# Nanobody substitutions against a cyanobacterial histidine kinase

The target is a HAMP domain-containing histidine kinase from Cyanophyceae, possibly just one domain of it.

Target sequence: MNICGFGINFVNMAKILQANRQFFQASLDSILLLLKSRLSSDIQIIRNYGKLPPVPCFISQLNQVFMNILTNAVNALLDQAVTLKFAVEFQGKDPRDFHYQPSIRIVTEVCSLEPSTPGKPDSRWVRIAIADNGSGLSERAQQQILDSFSVERRAEKETSLALSYWIITSRHGGKFNLRSRNTCNVSDKLETGTEFEIFLPLIG

The site combines a helical surface, including N75, D79, T83 and F86, with loops around S135 and N182. The binder is a nanobody, numbered sequentially along its chain.

Starting design: QVQLQESGGGLVQPGGSLRLSCAASGTPFALRVAGWYRQAPGKERELVASILALDLLNYAESVEGRFTISRDNVKNTLYLQMNSLKPEDTAMYYCRDLRSGSWGQGTQVTVSS

Predicted structure:
């Protein structure tokens, strides 16, 4: 019998696993392989998988989040490629005059965030950032996504990103950010596009 | 596979209006970049209007100011509002998903006095 209490302190190991760099890498790489094989796309993947301590998490739910984010990234890349091709052709220009390398950058790292309570030491988090150099999001699209994160402002419909937000924030105590950006912290190759950031707490 | 179905065509008098709709199924990401085309008898299919990434809109010169392309991403539906219709707008109108290259079956618009 486990002595930490009579079955009271038993963690439900079937639902919560400890994920490290190797596990996140395998999960993200498997999803990327699946998406690339379906789309026959020439998409460059830039991987910066840092060292991570074990992170308690619901693996299947995180894989759903990764699938949702990466699917959106691939679609944004394909939309941008079509848009650039059409703009060149519509203006009567040679498509070879425009070079666009669709790309996705993935970063995993440990980082420190300031606590919301003054006087407390900085807390440590796992940061998982997925950035694309696609078209980005219009202000309307960004607002619609942000509204879907709020139960009070949510319309009748639930999106895959709203589910991802709930998984990260409510189930994992994390943070889930969306932004349009000009540069990536890892490299300068991604000048436009969308970045999703996931923060998972390490003291939890 | 993306499947597209146009509707909203019909017979209208010159100066009238019609609103075409194109409903997509098969993927929630259809019609993100899309266009309306038309083909009059004996002529080649031509681009009428397109909506590209970040809502970049393009119109053929012959319809600019009279037609408006729009999209409802929630309903996965592409629209073409056609105002001030002229007999030369008579054609079969096709919706196209530019990512997949898929076409709808078309909807007839006839403008006659």
């Amino acid at each position: 019998m486990n002595i930490c209490g009579f079955g009271i302190n038993f963690v439900n190991m079937a639902k919560i696993l400890q994920a490290n760099r190797q596990f996140f890498q395998a999960s993200l790489d498997s999803i990327l392989l699946l998406l690339k094989s379906r789309l026959s796309s020439d998409i460059q993947i830039i991987r910066n998988y840092g060292k991570l301590p074990p992170v308690p998490c619901f693996i299947s739910q995180l894989n759903q989040v990764f699938m949702n984010i990466l699917t959106n990234a691939v679609n944004a890349l394909l939309d941008q490629a079509v848009t650039l091709k059409f703009a060149v052709e519509f203006q009567g220009k040679d498509p070879r005059d425009f070079h666009y390398q669709p790309s996705i950058r993935i970063v995993t790292e440990v980082c420190s965030l300031e606590p919301s309570t003054p006087g407390k030491p900085d807390s440590r988090w796992v940061r998982i950032a997925i950035a694309d150099n696609g078209s980005g999001l219009s202000e309307r699209a960004q607002q619609q996504i942000l509204d879907s994160f709020s139960v009070e402002r949510r319309a009748e419909k639930e999106t895959s990103l709203a589910l991802s937000y709930w998984i990260i924030t409510s189930r994992h105590g994390g943070k889930f950010n969306l932004r349009s950006r000009n540069t990536c912290n890892v490299s300068d190759k991604l000048e436009t596009g969308t970045e999703f950031e996931i923060f998972l707490p390490l003291i939890g | 596979q993306v499947q597209l179905q146009e509707s909203g065509g019909g017979l209208v008098q010159p100066g009238g209006s019609l609103r075409l709709s194109c409903a997509a199924s098969g993927t929630p990401f259809a019609l993100r970049v899309a266009g309306w085309y038309r083909q009059a008898p004996g002529k080649e299919r031509e681009l009428v209007a397109s909506i590209l990434a970040l809502d970049l809109l393009n119109y053929a010169e012959s319809v600019e100011g009279r037609f408006t392309i729009s999209r409802d991403n929630v309903k996965n539906t592409l629209y073409l509002q056609m105002n001030s219709l002229k007999p030369e707008d008579t054609a079969m109108y096709y919706c196209r998903d530019l990512r997949s290259g898929s076409w709808g079956q078309g909807t007839q618009v006839t403008v006659s006095s």

All structures and binding effects here are computed, not measured in a laboratory. Each variant is built on and compared with the working design, the best so far.

## V33K

Problem: The binder's V33, in CDR1, rests against target D79 and V82. Is predicted binding up, down or flat with V33K?

Solution: Down sharply, with no reliable pose. Lysine could in principle pair with D79, but it is probably too long and polar for this spot.

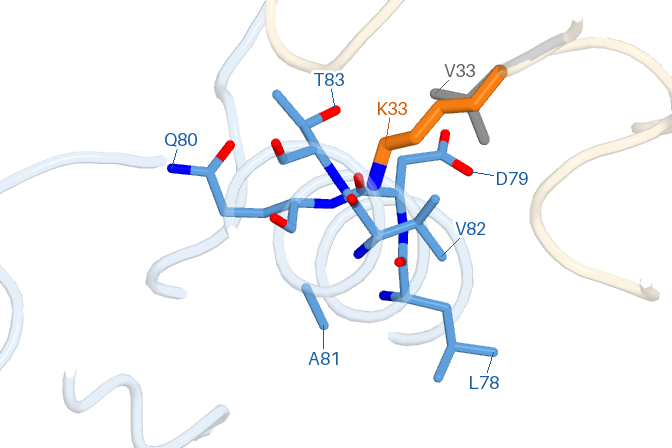
V33K laid onto the earlier pose near target D79 and V82, with the old side chain gray, the new one orange and target residues blue. Only one of the repeated predictions is pictured each time, with dashes for its possible hydrogen bonds; the text follows the consensus of the predictions, so the two can differ.

## D55N

Problem: The binder's D55, in CDR2, only grazes target S138. What does D55N do to the predicted strength of the complex?

Solution: Weakens it, and the placement becomes uncertain. Asparagine keeps the shape but drops the charge, so charge may matter, though the faint contact does not explain why.

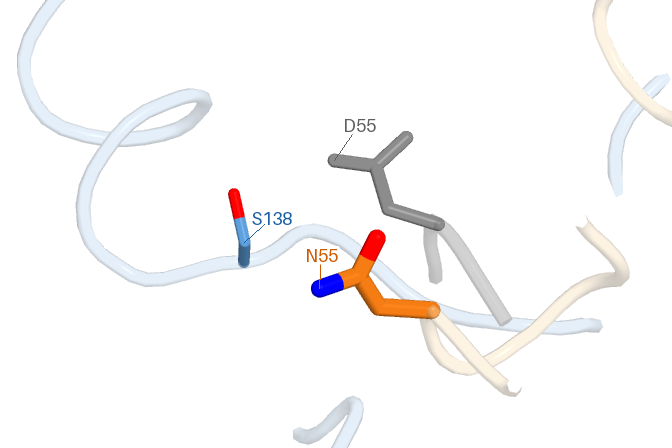
D55N beside target S138.

## R32E

Problem: The binder's R32, in CDR1, forms a salt bridge with target D79. True or false: R32E is predicted to make the nanobody a weaker binder.

Solution: True, much weaker, with no dependable pose. Glutamate likely turns attraction to D79 into repulsion.

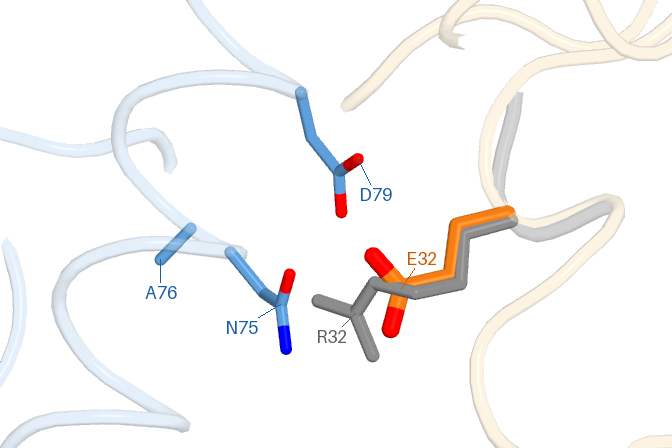
R32E laid onto the earlier pose near target N75, A76 and D79.

## N58K

Problem: The binder's N58, in CDR2, lies against target F90. Does N58K weaken or strengthen the predicted association?

Solution: Strengthens it, and this variant becomes the working design. K58 merely brushes target Q91, while binder A53 gains packing on target D79. The benefit may therefore come indirectly, from a shift in how CDR2 sits.

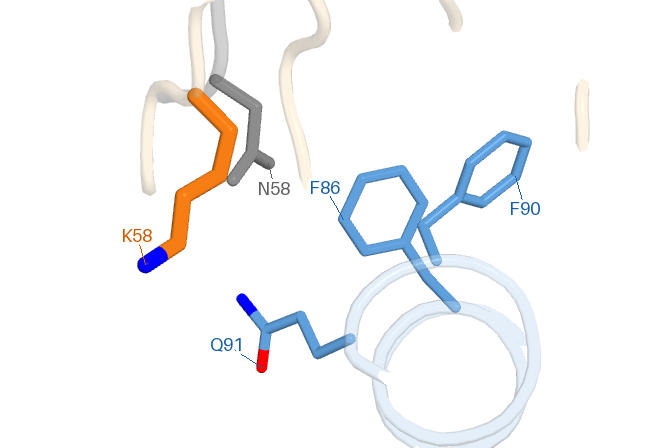
N58K near target F86, F90 and Q91.

## D55L

Problem: Binder D55 still makes only glancing contact with target S138. Is predicted binding up, down or flat with D55L?

Solution: Down, without a trustworthy pose. Both a polar and a hydrophobic neutral replacement fall short, suggesting that the carboxylate itself is useful.

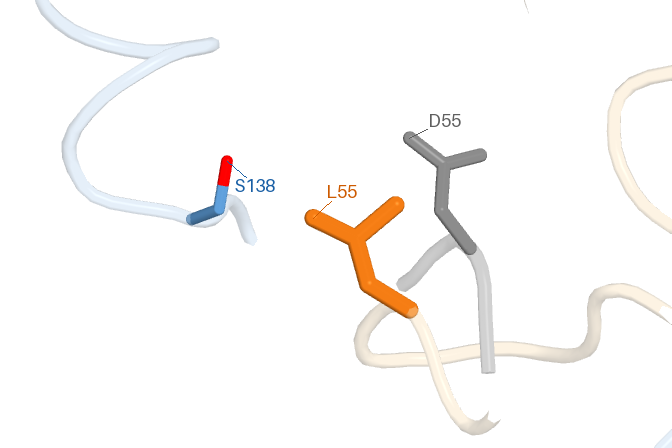
D55L beside target S138.

## L54G

Problem: The binder's L54, in CDR2, packs against target S135, L137 and N182. What does L54G do to the predicted strength of the complex?

Solution: Strengthens it greatly, and L54G joins N58K in the working design. The G54 backbone hydrogen-bonds to target S135 and N182. Binder D55 now packs against and hydrogen-bonds to target S138, although binder S50 leaves target F86. Glycine, small and flexible, probably lets CDR2 approach the target's loops more closely.

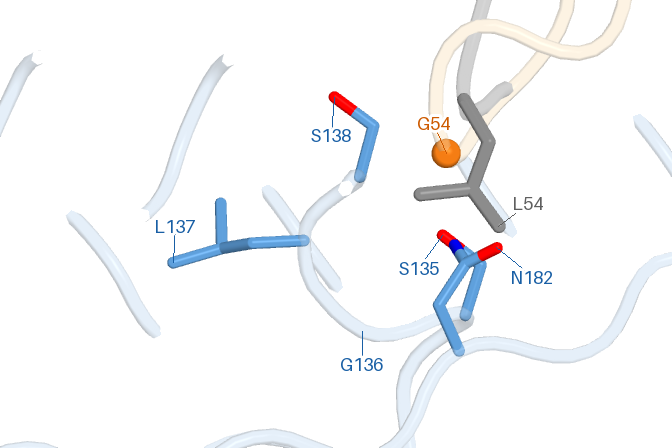
L54G among target S135, L137, S138 and N182.

## L52Q

Problem: The binder's L52, in CDR2, leans on target T83. True or false: L52Q lowers predicted affinity.

Solution: True. Q52 still touches T83, and binder A53 gains contact with target Q80. However, binder G54 loses its hydrogen bond to target N182, and binder D55 lets go of target S138. Leucine may help position the rest of CDR2.

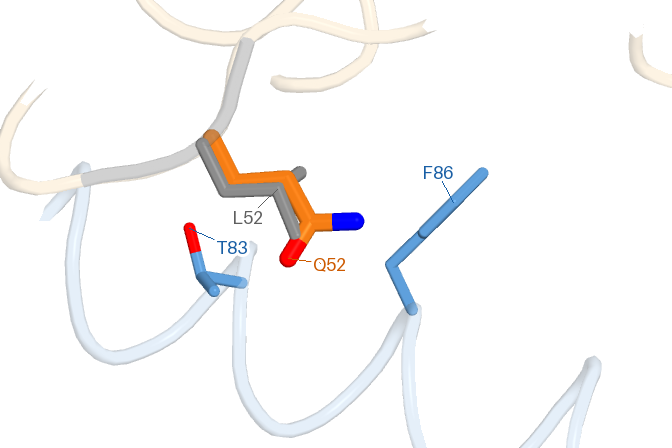
L52Q near target T83 and F86.

## R99A

Problem: The binder's R99, in CDR3, hydrogen-bonds to target N75, packs on L78 and V82, and forms a salt bridge with D79. Does R99A weaken or strengthen the predicted association?

Solution: Weakens it greatly. Alanine only skims target V82, apparently lacking both the reach to pack and the charged tip to engage N75 and D79.

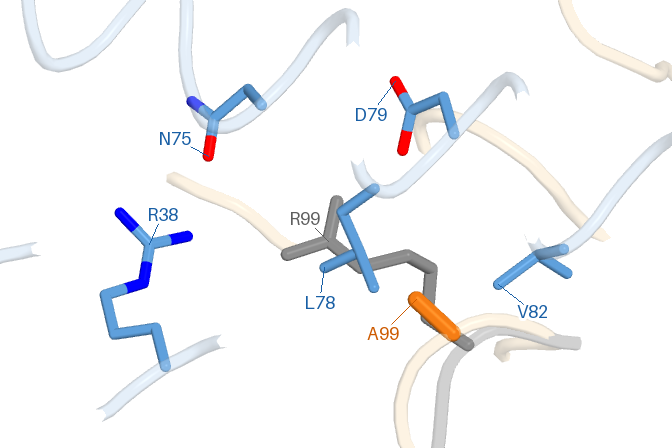
R99A near target N75, L78, D79 and V82.

## R99Y

Problem: Binder R99 again starts against target N75, L78, D79 and V82. Is predicted binding up, down or flat with R99Y?

Solution: Down sharply. Tyrosine packs on target L78, D79 and V82 and hydrogen-bonds to D79, including its backbone. Yet the salt bridge and the N75 bond disappear. Binder F29 also leaves target T71, and binder G54 and D55 lose their hydrogen bonds to target N182 and S138, respectively. Bulk and hydrogen bonding seem unable to replace arginine's charge and shape.

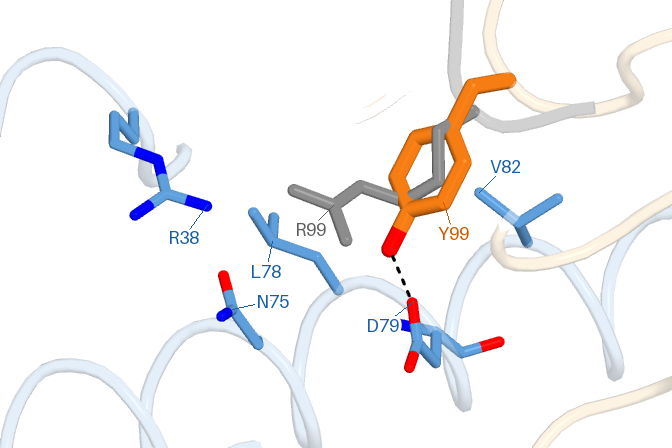
R99Y near target N75, L78, D79 and V82.

## A53V

Problem: The binder's A53, in CDR2, packs on target D79, and its backbone hydrogen-bonds to target T83. What does A53V do to the predicted strength of the complex?

Solution: Weakens it severely, leaving no credible pose. With the backbone so near the target's helix, there is probably no room for a branched side chain.

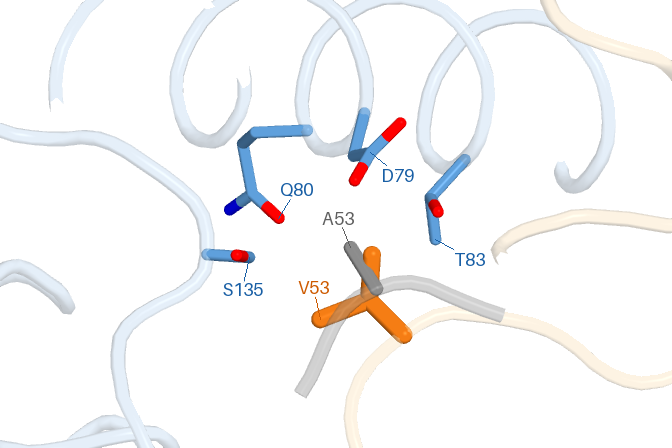
A53V near target D79, Q80, T83 and S135.

## G54D

Problem: The backbone of binder G54 hydrogen-bonds to target S135 and N182. True or false: G54D is predicted to weaken binding.

Solution: True. Aspartate packs on target L137, S138 and N182 and hydrogen-bonds to N182 and the S138 backbone. But the glycine's backbone bonds are gone, and binder D55 loses its hold on S138. As with leucine, a side chain here seems to obstruct a better arrangement.

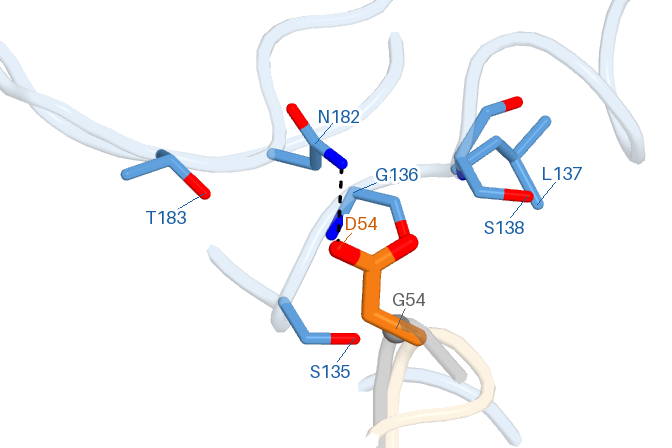
G54D among target S135, L137, S138 and N182.

## F29V

Problem: The binder's F29, in CDR1, covers target T71 and N75. Does F29V weaken or strengthen the predicted association?

Solution: Neither appreciably, so the working design keeps F29. Valine hardly reaches target N75, which suggests that the ring's packing contributes little.

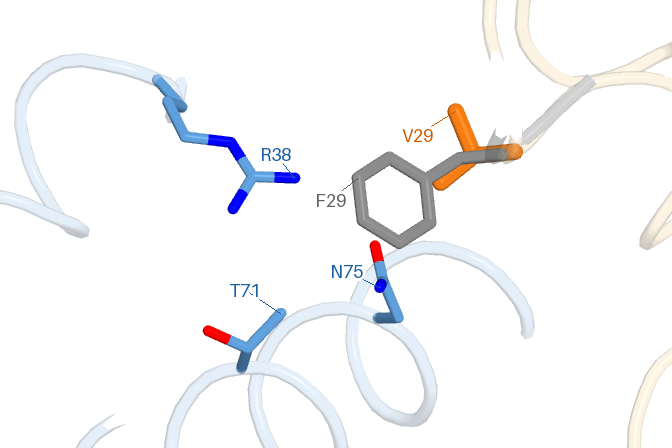
F29V near target R38, T71 and N75.

## R99D

Problem: Binder R99 pairs with target D79 and also contacts N75, L78 and V82. Is predicted binding up, down or flat with R99D?

Solution: Down sharply, and no pose is convincing. Like alanine and tyrosine, aspartate cannot form the salt bridge, and it probably repels D79 as well.

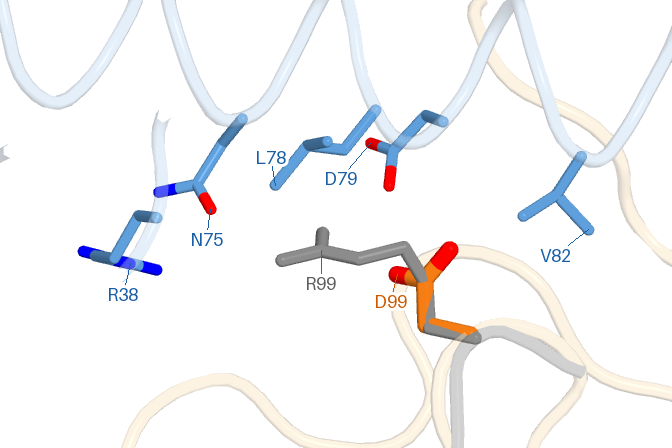
R99D laid onto the earlier pose near target N75, L78, D79 and V82.

## R32T

Problem: Binder R32 now packs on target N75 and D79, keeping its salt bridge with D79. What does R32T do to the predicted strength of the complex?

Solution: Weakens it. Threonine hydrogen-bonds to D79 but cannot form a salt bridge. Binder F29 loses target N75, while binder R99 trades packing on target V82 for N75. Together with R32E, this suggests that positive charge suits the position, neutrality costs something and negative charge costs more.

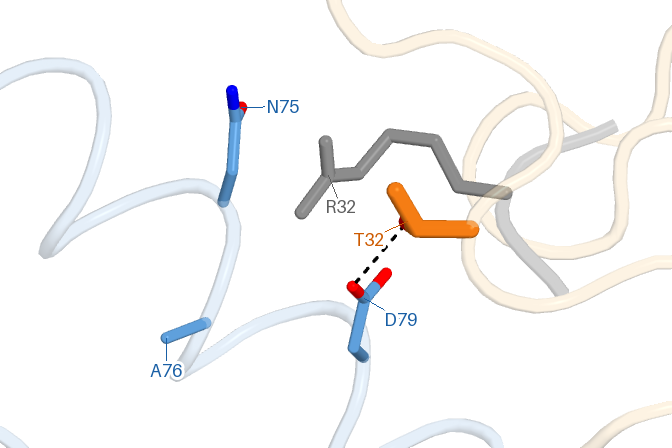
R32T near target N75, A76 and D79.

## L98N

Problem: The binder's L98, in CDR3, sits against target F86. True or false: L98N lowers predicted affinity.

Solution: True, and by a large margin, with no reliable pose. Asparagine is similar in size but polar, so it is likely a poor partner for the aromatic ring.

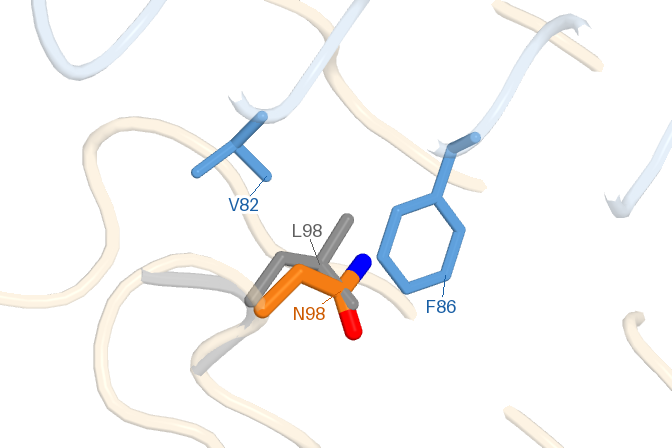
L98N laid onto the earlier pose near target V82 and F86.

## The final design

The best design overall carries N58K and L54G. It is predicted to bind far better than the starting design, and its modelled interface is moderately confident.

Final sequence: QVQLQESGGGLVQPGGSLRLSCAASGTPFALRVAGWYRQAPGKERELVASILAGDLLKYAESVEGRFTISRDNVKNTLYLQMNSLKPEDTAMYYCRDLRSGSWGQGTQVTVSS

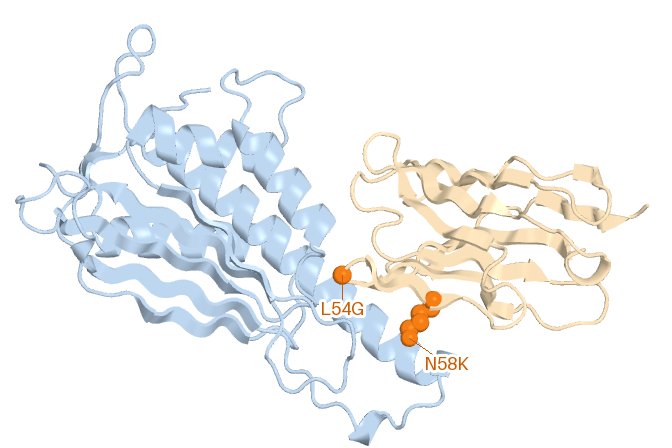
The final complex, with the target pale blue, the binder pale orange and the side chains at changed positions 54 and 58 as orange spheres.

## What this target wants

Along the target's helix, the predictions favor arginines at binder positions 32 and 99, both paired with target D79. They also favor hydrophobic side chains of suitable size: valine at 33 against target D79, leucine at 52 and alanine at 53 beside target T83, and leucine at 98 against target F86.

At the target's loops, they favor glycine at binder position 54, with its backbone bonded to target S135 and N182, and aspartate at 55 facing target S138. Lysine is preferred to asparagine at binder position 58, for unclear reasons, while position 29 tolerates valine.

The predictions argue against acidic or neutral replacements for either arginine, lysine at 33, added bulk at 53 or 54, loss of the charge at 55, and polar replacements for the leucines at 52 and 98.